Side-chain replacements in a minibinder against a DUF4369 domain-containing protein

The starting design is a helical minibinder of 71 residues that lays its fourth helix across strands of the target, while its first helix and the following loop meet another patch. The target is a DUF4369 domain-containing protein from Bacteroidota, possibly just one domain of it. All structures here are computed, and every effect on binding comes from a prediction model's assessment of the interface, not from measurement.

Target sequence: MKQNTLFLMLIFFSIVVQGQQFDSTYGKPLIVLTETNPWVMVMGSDIPSFALYENGQIIYKQVENKQLKIYEVTLGKSELEYVIKSLDITDGIYKLPQYIEVSSWTDQPSNELILNIDSIKMISVYGNIGTKDEDRKAAPKQFLTVYDNIKKYKSKSAKEWLPNKIEVIFWDYAYAPNKRPWLSGFPDLNSPATVKRGDDENTMYSVYIDKKDFEEFKKYYLSMEEKQAVEINGKMMAIDYRLPFPNLE

Starting design: MVEKLKEIISYPSSKKEIEKVLKELIEELENDPDGPEVLEEVKELLENIPNMPFPQIKVMLRFIYFLFIYR

Here is the predicted structure of the unmutated complex.
Amino acid sequence: MKQNTLFLMLIFFSIVVQGQQFDSTYGKPLIVLTETNPWVMVMGSDIPSFALYENGQIIYKQVENKQLKIYEVTLGKSELEYVIKSLDITDGIYKLPQYIEVSSWTDQPSNELILNIDSIKMISVYGNIGTKDEDRKAAPKQFLTVYDNIKKYKSKSAKEWLPNKIEVIFWDYAYAPNKRPWLSGFPDLNSPATVKRGDDENTMYSVYIDKKDFEEFKKYYLSMEEKQAVEINGKMMAIDYRLPFPNLE
Amino acid sequence: MVEKLKEIISYPSSKKEIEKVLKELIEELENDPDGPEVLEEVKELLENIPNMPFPQIKVMLRFIYFLFIYR
């Protein structure tokens, strides 16, 4: 009894120590596509569009009715292997340079593919390969094949996914012409879990809300007016949010 | 270190702040038996930052983060 309890405690501590914030239910991410868009608020542009995990989960982003939605499916081993094969990752993609510019314009999106199947490989293509014909024609075909297969991925079995904690981000908007009070009873700038970020000139706050409160938060967020600040703890702040993926942050 | 990397990746950061974190990461990796591959990438990025556009810096930081976590 006593020795078995200690053994379980040591196993638990080993897992936590080895993979701080690591969720062993998901395991290692194997294929990750991240698409950044400089025309949208920078907050949340660094979360993946697609993440495929060794333990069978695929988390993928979709925009529906101008709203970001994230879906998850959990596949068995054979199904996961089938999906990986269907992405058509060829030897040619491993020979590509790490960074490829297909646009000479500033403020273009970046399309970053990380592969962690046998070894870690990253390929980043700078340009609008999603919608701009010129940029797509200049991109390597091997990359576009995988990109397009990832972008069209859907599963009928997928369910809407949220992280356990939603990261709500606030930054200064002192001169906003309009304001709206923060949600009563929600975590705020003084909450124990709130993280103050940045420097004195660019202070930001990450306020974390539980996923059970996301629907109320989403209604609040979607109902905000243009050029409207959130009044929170006596401060006038702009707002955005992020949905962190497992084992990637 | 993980938290410091997340800070410079996901939130606005100056080149000086990024360089500071990368120098600290070098010190940590020099004492890590699994560090050599990550260390090479970190030193290369640190050397090139002065002439590198921020979007490319952020891409390379995400790659370094992934290499560091899964080293």
């Amino acid at each position: 009894m006593k020795q078995n309890t200690l053994f379980l405690m040591l196993i638990f501590f080993s897992i936590v120590v080895q993979g701080q914030q690591f969720d062993s239910t998901y395991g290692k991410p194997l294929i990750v596509l991240t698409e950044t868009n400089p025309w949208v608020m920078v907050m949340g542009s660094d979360i993946p569009s697609f993440a495929l995990y060794e333990n069978g989960q695929i988390i993928y982003k979709q925009v529906e009715n101008k709203q970001l939605k994230i879906y998850e499916v959990t596949l068995g081993k054979s199904e996961l292997e089938y999906v990986i094969k269907s992405l058509d990752i060829t030897d040619g993609i491993y020979k590509l340079p790490q960074y490829i510019e297909v646009s000479s314009w500033t403020d273009q999106p970046s399309n970053e593919l990380i592969l962690n199947i046998d070894s870690i490989k990253m390929i980043s293509v700078y340009g609008n390969i999603g919608t701009k014909d010129e940029d797509r024609k200049a991109a390597p075909k091997q990359f576009l094949t995988v990109y397009d297969n990832i972008k069209k991925y859907k599963s009928k079995s997928a369910k809407e996914w949220l992280p356990n904690k939603i990261e709500v981000i606030f930054w200064d908007y002192a001169y906003a012409p309009n304001k709206r009070p923060w949600l009563s009873g929600f975590p705020d700038l003084n909450s124990p879990a709130t993280v103050k970020r940045g420097d004195d000139e660019n202070t930001m706050y990450s306020v974390y809300i539980d996923k059970k409160d996301f629907e109320e938060f989403k209604k609040y967020y979607l109902s905000m007016e243009e050029k409207q600040a959130v009044e929170i703890n006596g401060k006038m702040m702009a707002i955005d949010y992020r949905l962190p993926f497992p084992n990637l942050e | 270190m993980v938290e410091k990397l997340k800070e410079i990746i996901s939130y606005p950061s100056s080149k000086k702040e990024i360089e500071k974190v990368l120098k600290e990461l070098i010190e940590e990796l020099e004492n890590d038996p699994d560090g050599p591959e990550v260390l090479e990438e970190v030193k290369e990025l640190l050397e090139n930052i002065p002439n590198m556009p921020f979007p490319q810096i952020k891409v390379m930081l995400r790659f370094i983060y992934f290499l560091f976590i899964y080293r």

On the binder's fourth helix, V59, M60, F63, F66 and L67 cover a largely nonpolar surface around target I114, I120 and M122, and binder R62 makes a salt bridge with target E112. At the other patch, binder E7 pairs with target R197, and binder Y11 hydrogen-bonds to target E167 and R197. Each round modifies the best design so far, called the reference.

Round 1 makes the replacement E3Q in the binder's first helix, where the glutamate has no steady target contact. Predicted affinity falls, and E3 stays. The glutamine only grazes target R197, and binder F63 loses touch with target Q98. Removing a negative charge near an arginine may cost some longer-range attraction.

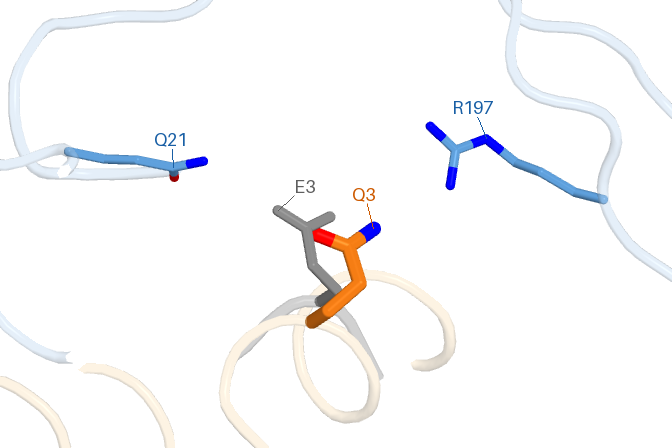
E3Q near target Q21 and R197, with the old side chain in gray, the new one in orange and target residues in blue. Each close-up shows one of several predicted models, with close polar atoms joined by dashes; the text follows the consensus of the predictions, so the two can differ.

Round 2 tries P55H in the fourth helix, at a proline that makes no consistent contact with the target. Computed binding goes up, and this design becomes the reference. The histidine hydrogen-bonds to target Y99 and rests against target Y126, while binder Y11 picks up target I169. A ring that is both aromatic and polar probably suits these tyrosines, which proline is too short to engage.

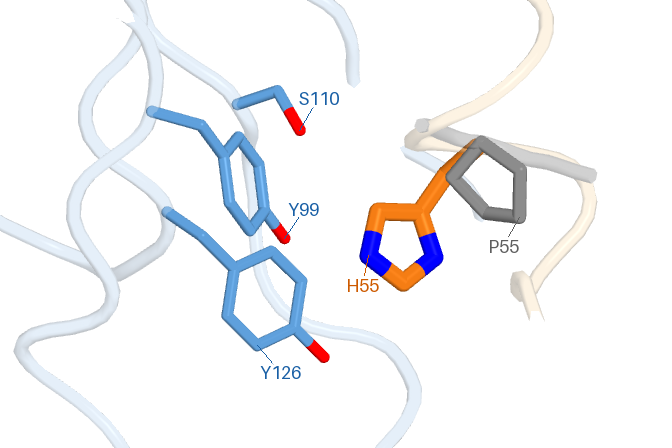
P55H with target Y99, S110 and Y126.

In round 3, R62E reverses the charge of the fourth-helix arginine that lies against target E112 and forms a salt bridge with it. This is predicted to be very harmful, so R62 is kept. The new glutamate sits close to E112, and contacts elsewhere disappear, including the hydrogen bond from binder S10 to target D46. The likely cause is that attraction has turned into repulsion at an acidic part of the target.

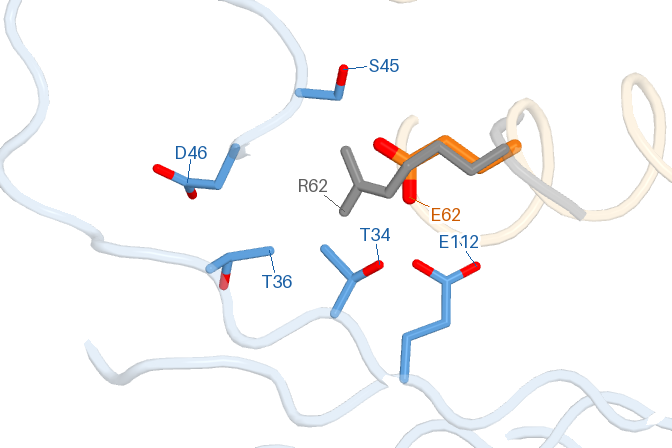
R62E with target T34, T36, S45, D46 and E112.

Round 4 combines E41S in the third helix with M60W in the fourth. The glutamate hydrogen-bonds to target Q98, and the methionine touches target Q98 and M122. Predicted affinity falls sharply, and neither replacement is kept. The binder takes a different pose, with a backbone hydrogen bond between the serine and Q98, and the tryptophan spread over target Q98, E112 and M122 through S124. The bulky ring may not fit the original arrangement, though its effect cannot be separated from the serine's.

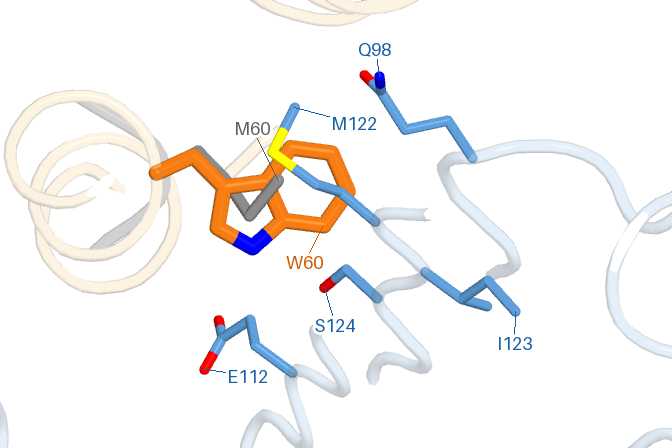
M60W with target Q98, E112, M122, I123 and S124, the old binder overlaid on the new pose.

Round 5 pairs I9L with F66L. Binder I9, in the first helix, just brushes target D46, whereas F66, in the fourth, nestles among target P29, I114, N116, I120 and L248. Computed binding goes down, leaving the reference as it is. In the different pose that results, binder L9 has no steady contact and L66 retains only target L248. Leucine plausibly fills that site less well than phenylalanine, but either replacement could be responsible.

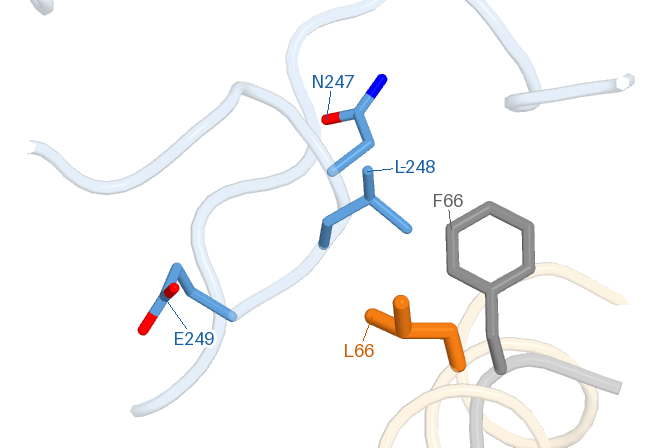
F66L with target N247, L248 and E249, the old binder overlaid on the new pose.

Round 6 makes F66L at the same site, now together with Q56M, which replaces a fourth-helix glutamine lying against target Y99. Predicted affinity is about unchanged, and the pair is not adopted. The pose again differs, with binder M56 against target S110 and E112, and binder L66 against target N247 and L248. Losing the phenylalanine is therefore tolerable in some settings. The methionine may compensate here, or I9L may account for the earlier loss.

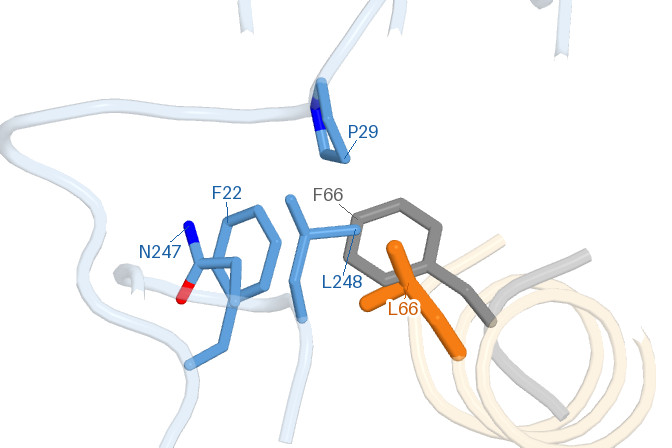
F66L with target F22, P29, N247 and L248, the old binder overlaid on the new pose.

Round 7 brings V59T and Y65Q, both in the fourth helix. The valine touches target E112 and M122, and the tyrosine touches target E249. Together they are predicted to be helpful, and both join H55 in the reference. The threonine hydrogen-bonds to E112, while the glutamine stays against E249. Nearby, binder F63 gains target E112 and I114, and binder M60 trades target Q98 and M122 for Y99. Threonine keeps valine's shape while offering a hydroxyl to the carboxylate, which is an appealing explanation, although neither replacement is tested alone.

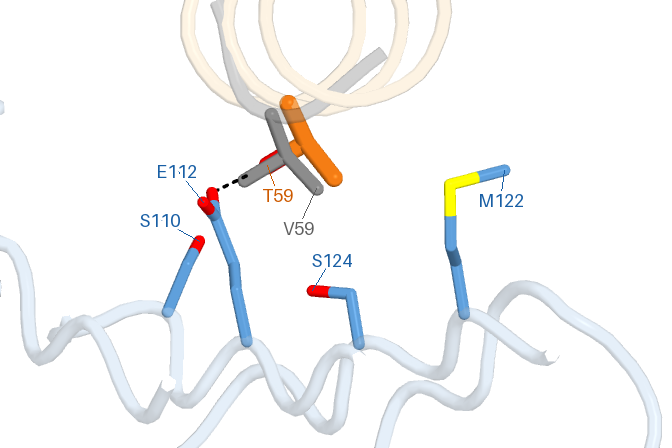
V59T with target S110, E112, M122 and S124.

In round 8, L67Q replaces a fourth-helix leucine that leans on target I120 and M122. The change is predicted to be harmless but brings no gain, so L67 remains. The glutamine keeps M122 and lets go of I120, and binder E3 forms a salt bridge with target R197. This position seems not to need a fully nonpolar side chain.

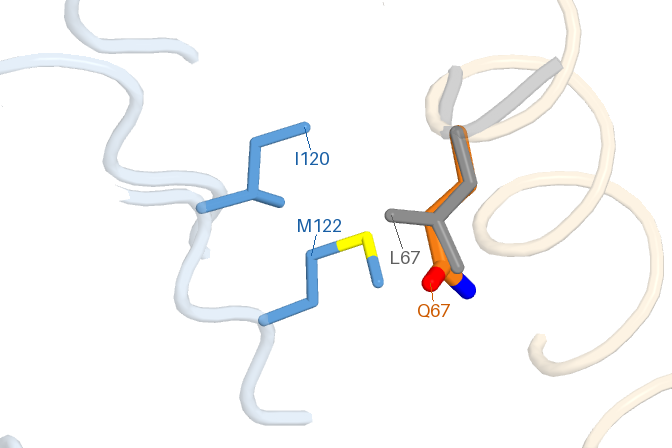
L67Q with target I120 and M122.

Round 9 tests S10G, at a first-helix serine that hydrogen-bonds to target D46 and R242. Computed binding holds roughly level, and the reference keeps its serine. The glycine skims target V42, G44 and S45, while binder K58 reaches target M43 and G44, and binder R62 hydrogen-bonds to the backbone of G44. These new contacts may offset the lost hydrogen bonds.

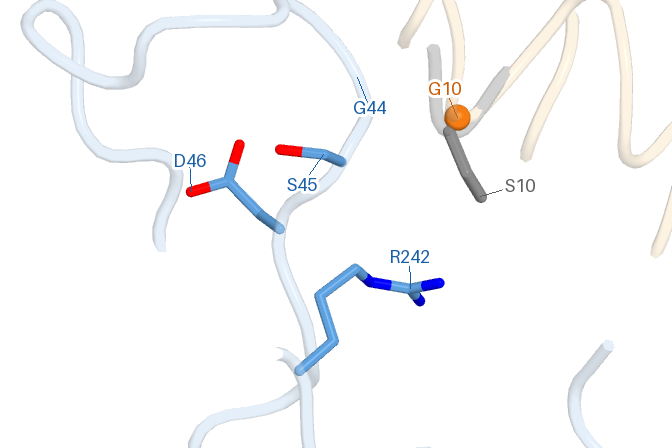
S10G with target G44, S45, D46 and R242.

Round 10 puts E7N together with L67Q. The first-helix glutamate has a salt bridge to target R197, and the leucine touches target I120 and M122. Predicted affinity hardly moves, and neither is carried forward. The asparagine still lies along R197 and hydrogen-bonds to the backbone of target G198, and the glutamine again keeps M122. Binder E3 now pairs with R197, perhaps standing in for the lost charge. New hydrogen bonds from binder Y11 to target S206 and from binder H55 to target E101 may also compensate.

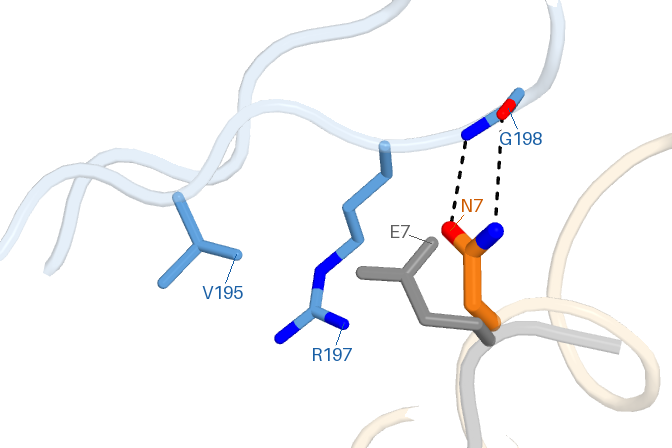
E7N with target V195, R197 and G198.

Round 11 changes the fourth helix with H55W and K58M. The histidine hydrogen-bonds to target Y99 and touches Y126, while the lysine has no steady partner. Computed binding goes down steeply, and both are discarded. The tryptophan contacts target Y99, E101 and Y126 without that hydrogen bond, and the methionine meets target M43. The pose shifts, parting binder E7 from target R197 and breaking the bond from binder S10 to target D46. The larger ring may lever the binder out of place, though K58M could contribute too.

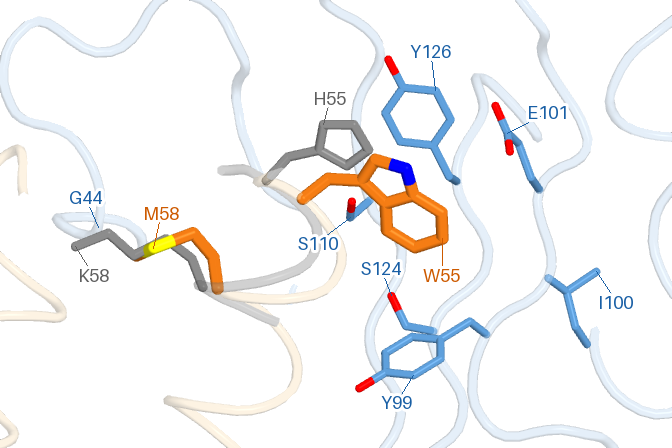
H55W and K58M with target G44, Y99, E101, Y126 and neighboring residues.

Round 12 introduces P12I and Y70R. The binder's loop proline touches target M204. The tyrosine, at the end of the fourth helix, lies against target F22, K28 and P29 and hydrogen-bonds to the backbone of N247. The pair is predicted to be harmful and is dropped. The isoleucine makes only glancing contact with target M43 and M204, and the arginine leaves the tyrosine's partners for target I120. Losing the ring's hold on the target loops is a likely cost, as is losing proline's rigidity.

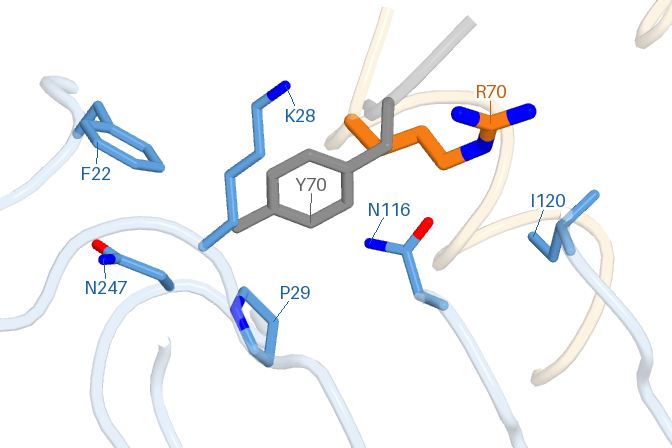
Y70R with target F22, K28, P29, N116, I120 and N247.

In round 13 the replacements are Y11T and F63S. The loop tyrosine hydrogen-bonds to target E167 and R197 and also touches I169 and M204. The fourth-helix phenylalanine covers target Q98, E112, I114 and M122 through S124. Predicted affinity falls a long way, so both rings stay. The threonine keeps contact with R197 and M204 but makes neither hydrogen bond, and the serine bonds to E112 and touches I114. The pose shifts, and binder K6 and E7 lose their salt bridges to target E249 and R197, respectively. Small side chains probably cannot span these surfaces, though each one's share of the loss is unknown.

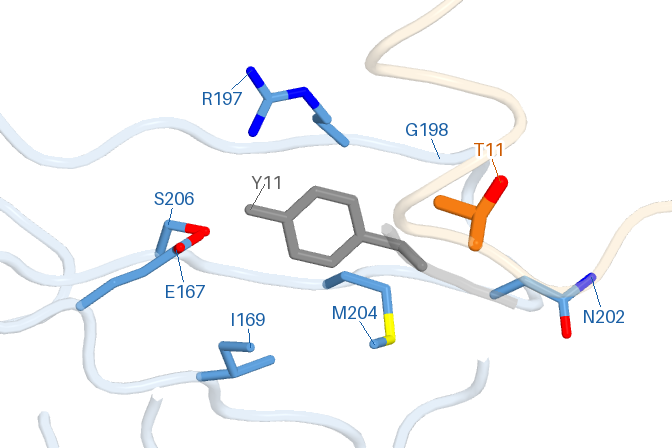
Y11T with target E167, I169, R197, M204 and neighboring residues.

Round 14 tries Q56Y at the fourth-helix glutamine resting on target Y99. There is little change in computed binding, and Q56 stays. The tyrosine touches the same partner, binder M60 moves from target Y99 to Q98, and binder E3 pairs with target R197. The ring apparently adds little to what glutamine already supplies.

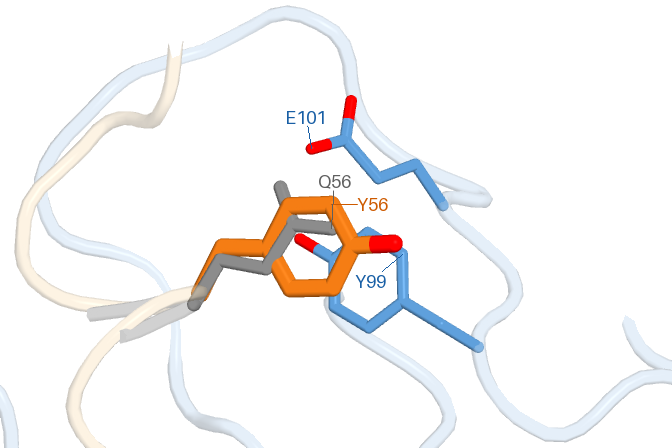
Q56Y with target Y99 and E101.

Round 15 makes E7D, shortening the first-helix acid that lies along target R197 and pairs with its charge. This is predicted to be harmless, with no real gain, and the reference is unchanged. The aspartate keeps the salt bridge with less side-chain contact, and binder E3 also pairs with R197. As with E7N, a nearby negative charge may matter more than its exact placement.

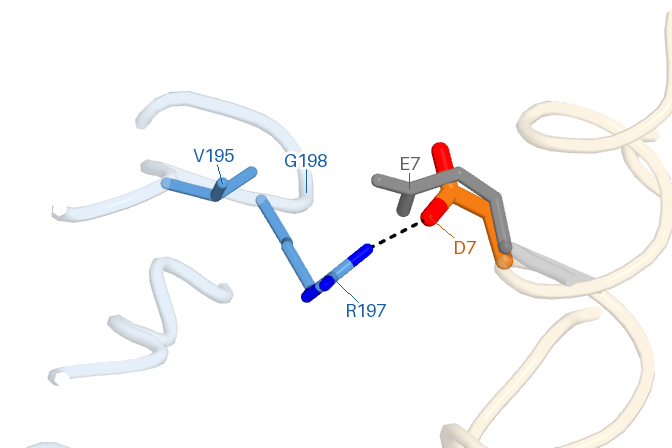
E7D with target V195, R197 and G198.

The best design overall is the one from round 7, carrying P55H, V59T and Y65Q. Its predicted binding is far better than that of the start, and its interface is modelled with confidence.

Final design: MVEKLKEIISYPSSKKEIEKVLKELIEELENDPDGPEVLEEVKELLENIPNMPFHQIKTMLRFIQFLFIYR

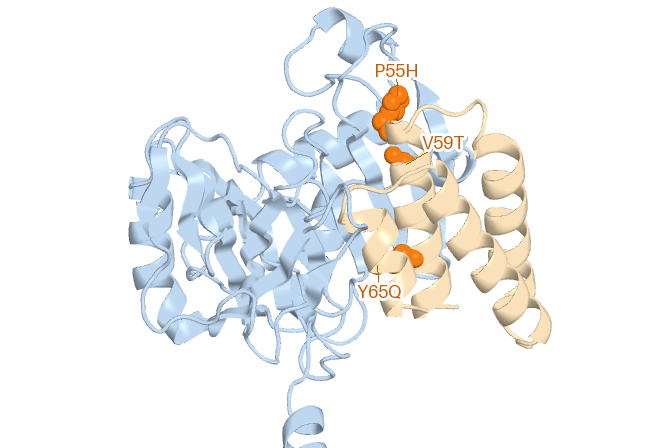
The whole final complex, with the target in pale blue, the binder in pale orange and the side chains from P55H, V59T and Y65Q as orange spheres.

Against this target, the predictions favor a fourth helix that matches polar groups as well as covering nonpolar surface. That means histidine at binder position 55 for target Y99 and Y126, and a positive charge at 62 for target E112. Threonine at 59, which also bonds to E112, is favored in combination with glutamine at 65. Aromatic rings at binder positions 11, 63, 66 and 70 make broad contacts and look worth keeping, although the evidence comes from paired replacements and is mixed for 66. An acid on the first helix within reach of target R197 also appears useful.

Binder positions 7, 10, 56 and 67 tolerate the alternatives tried, without predicted gain. The predictions argue most strongly against an acid at 62, against shrinking 11 and 63 together, and against the pairs that put tryptophan at 55 or 60, where a larger side chain touches more of the target but the binder moves out of its pose.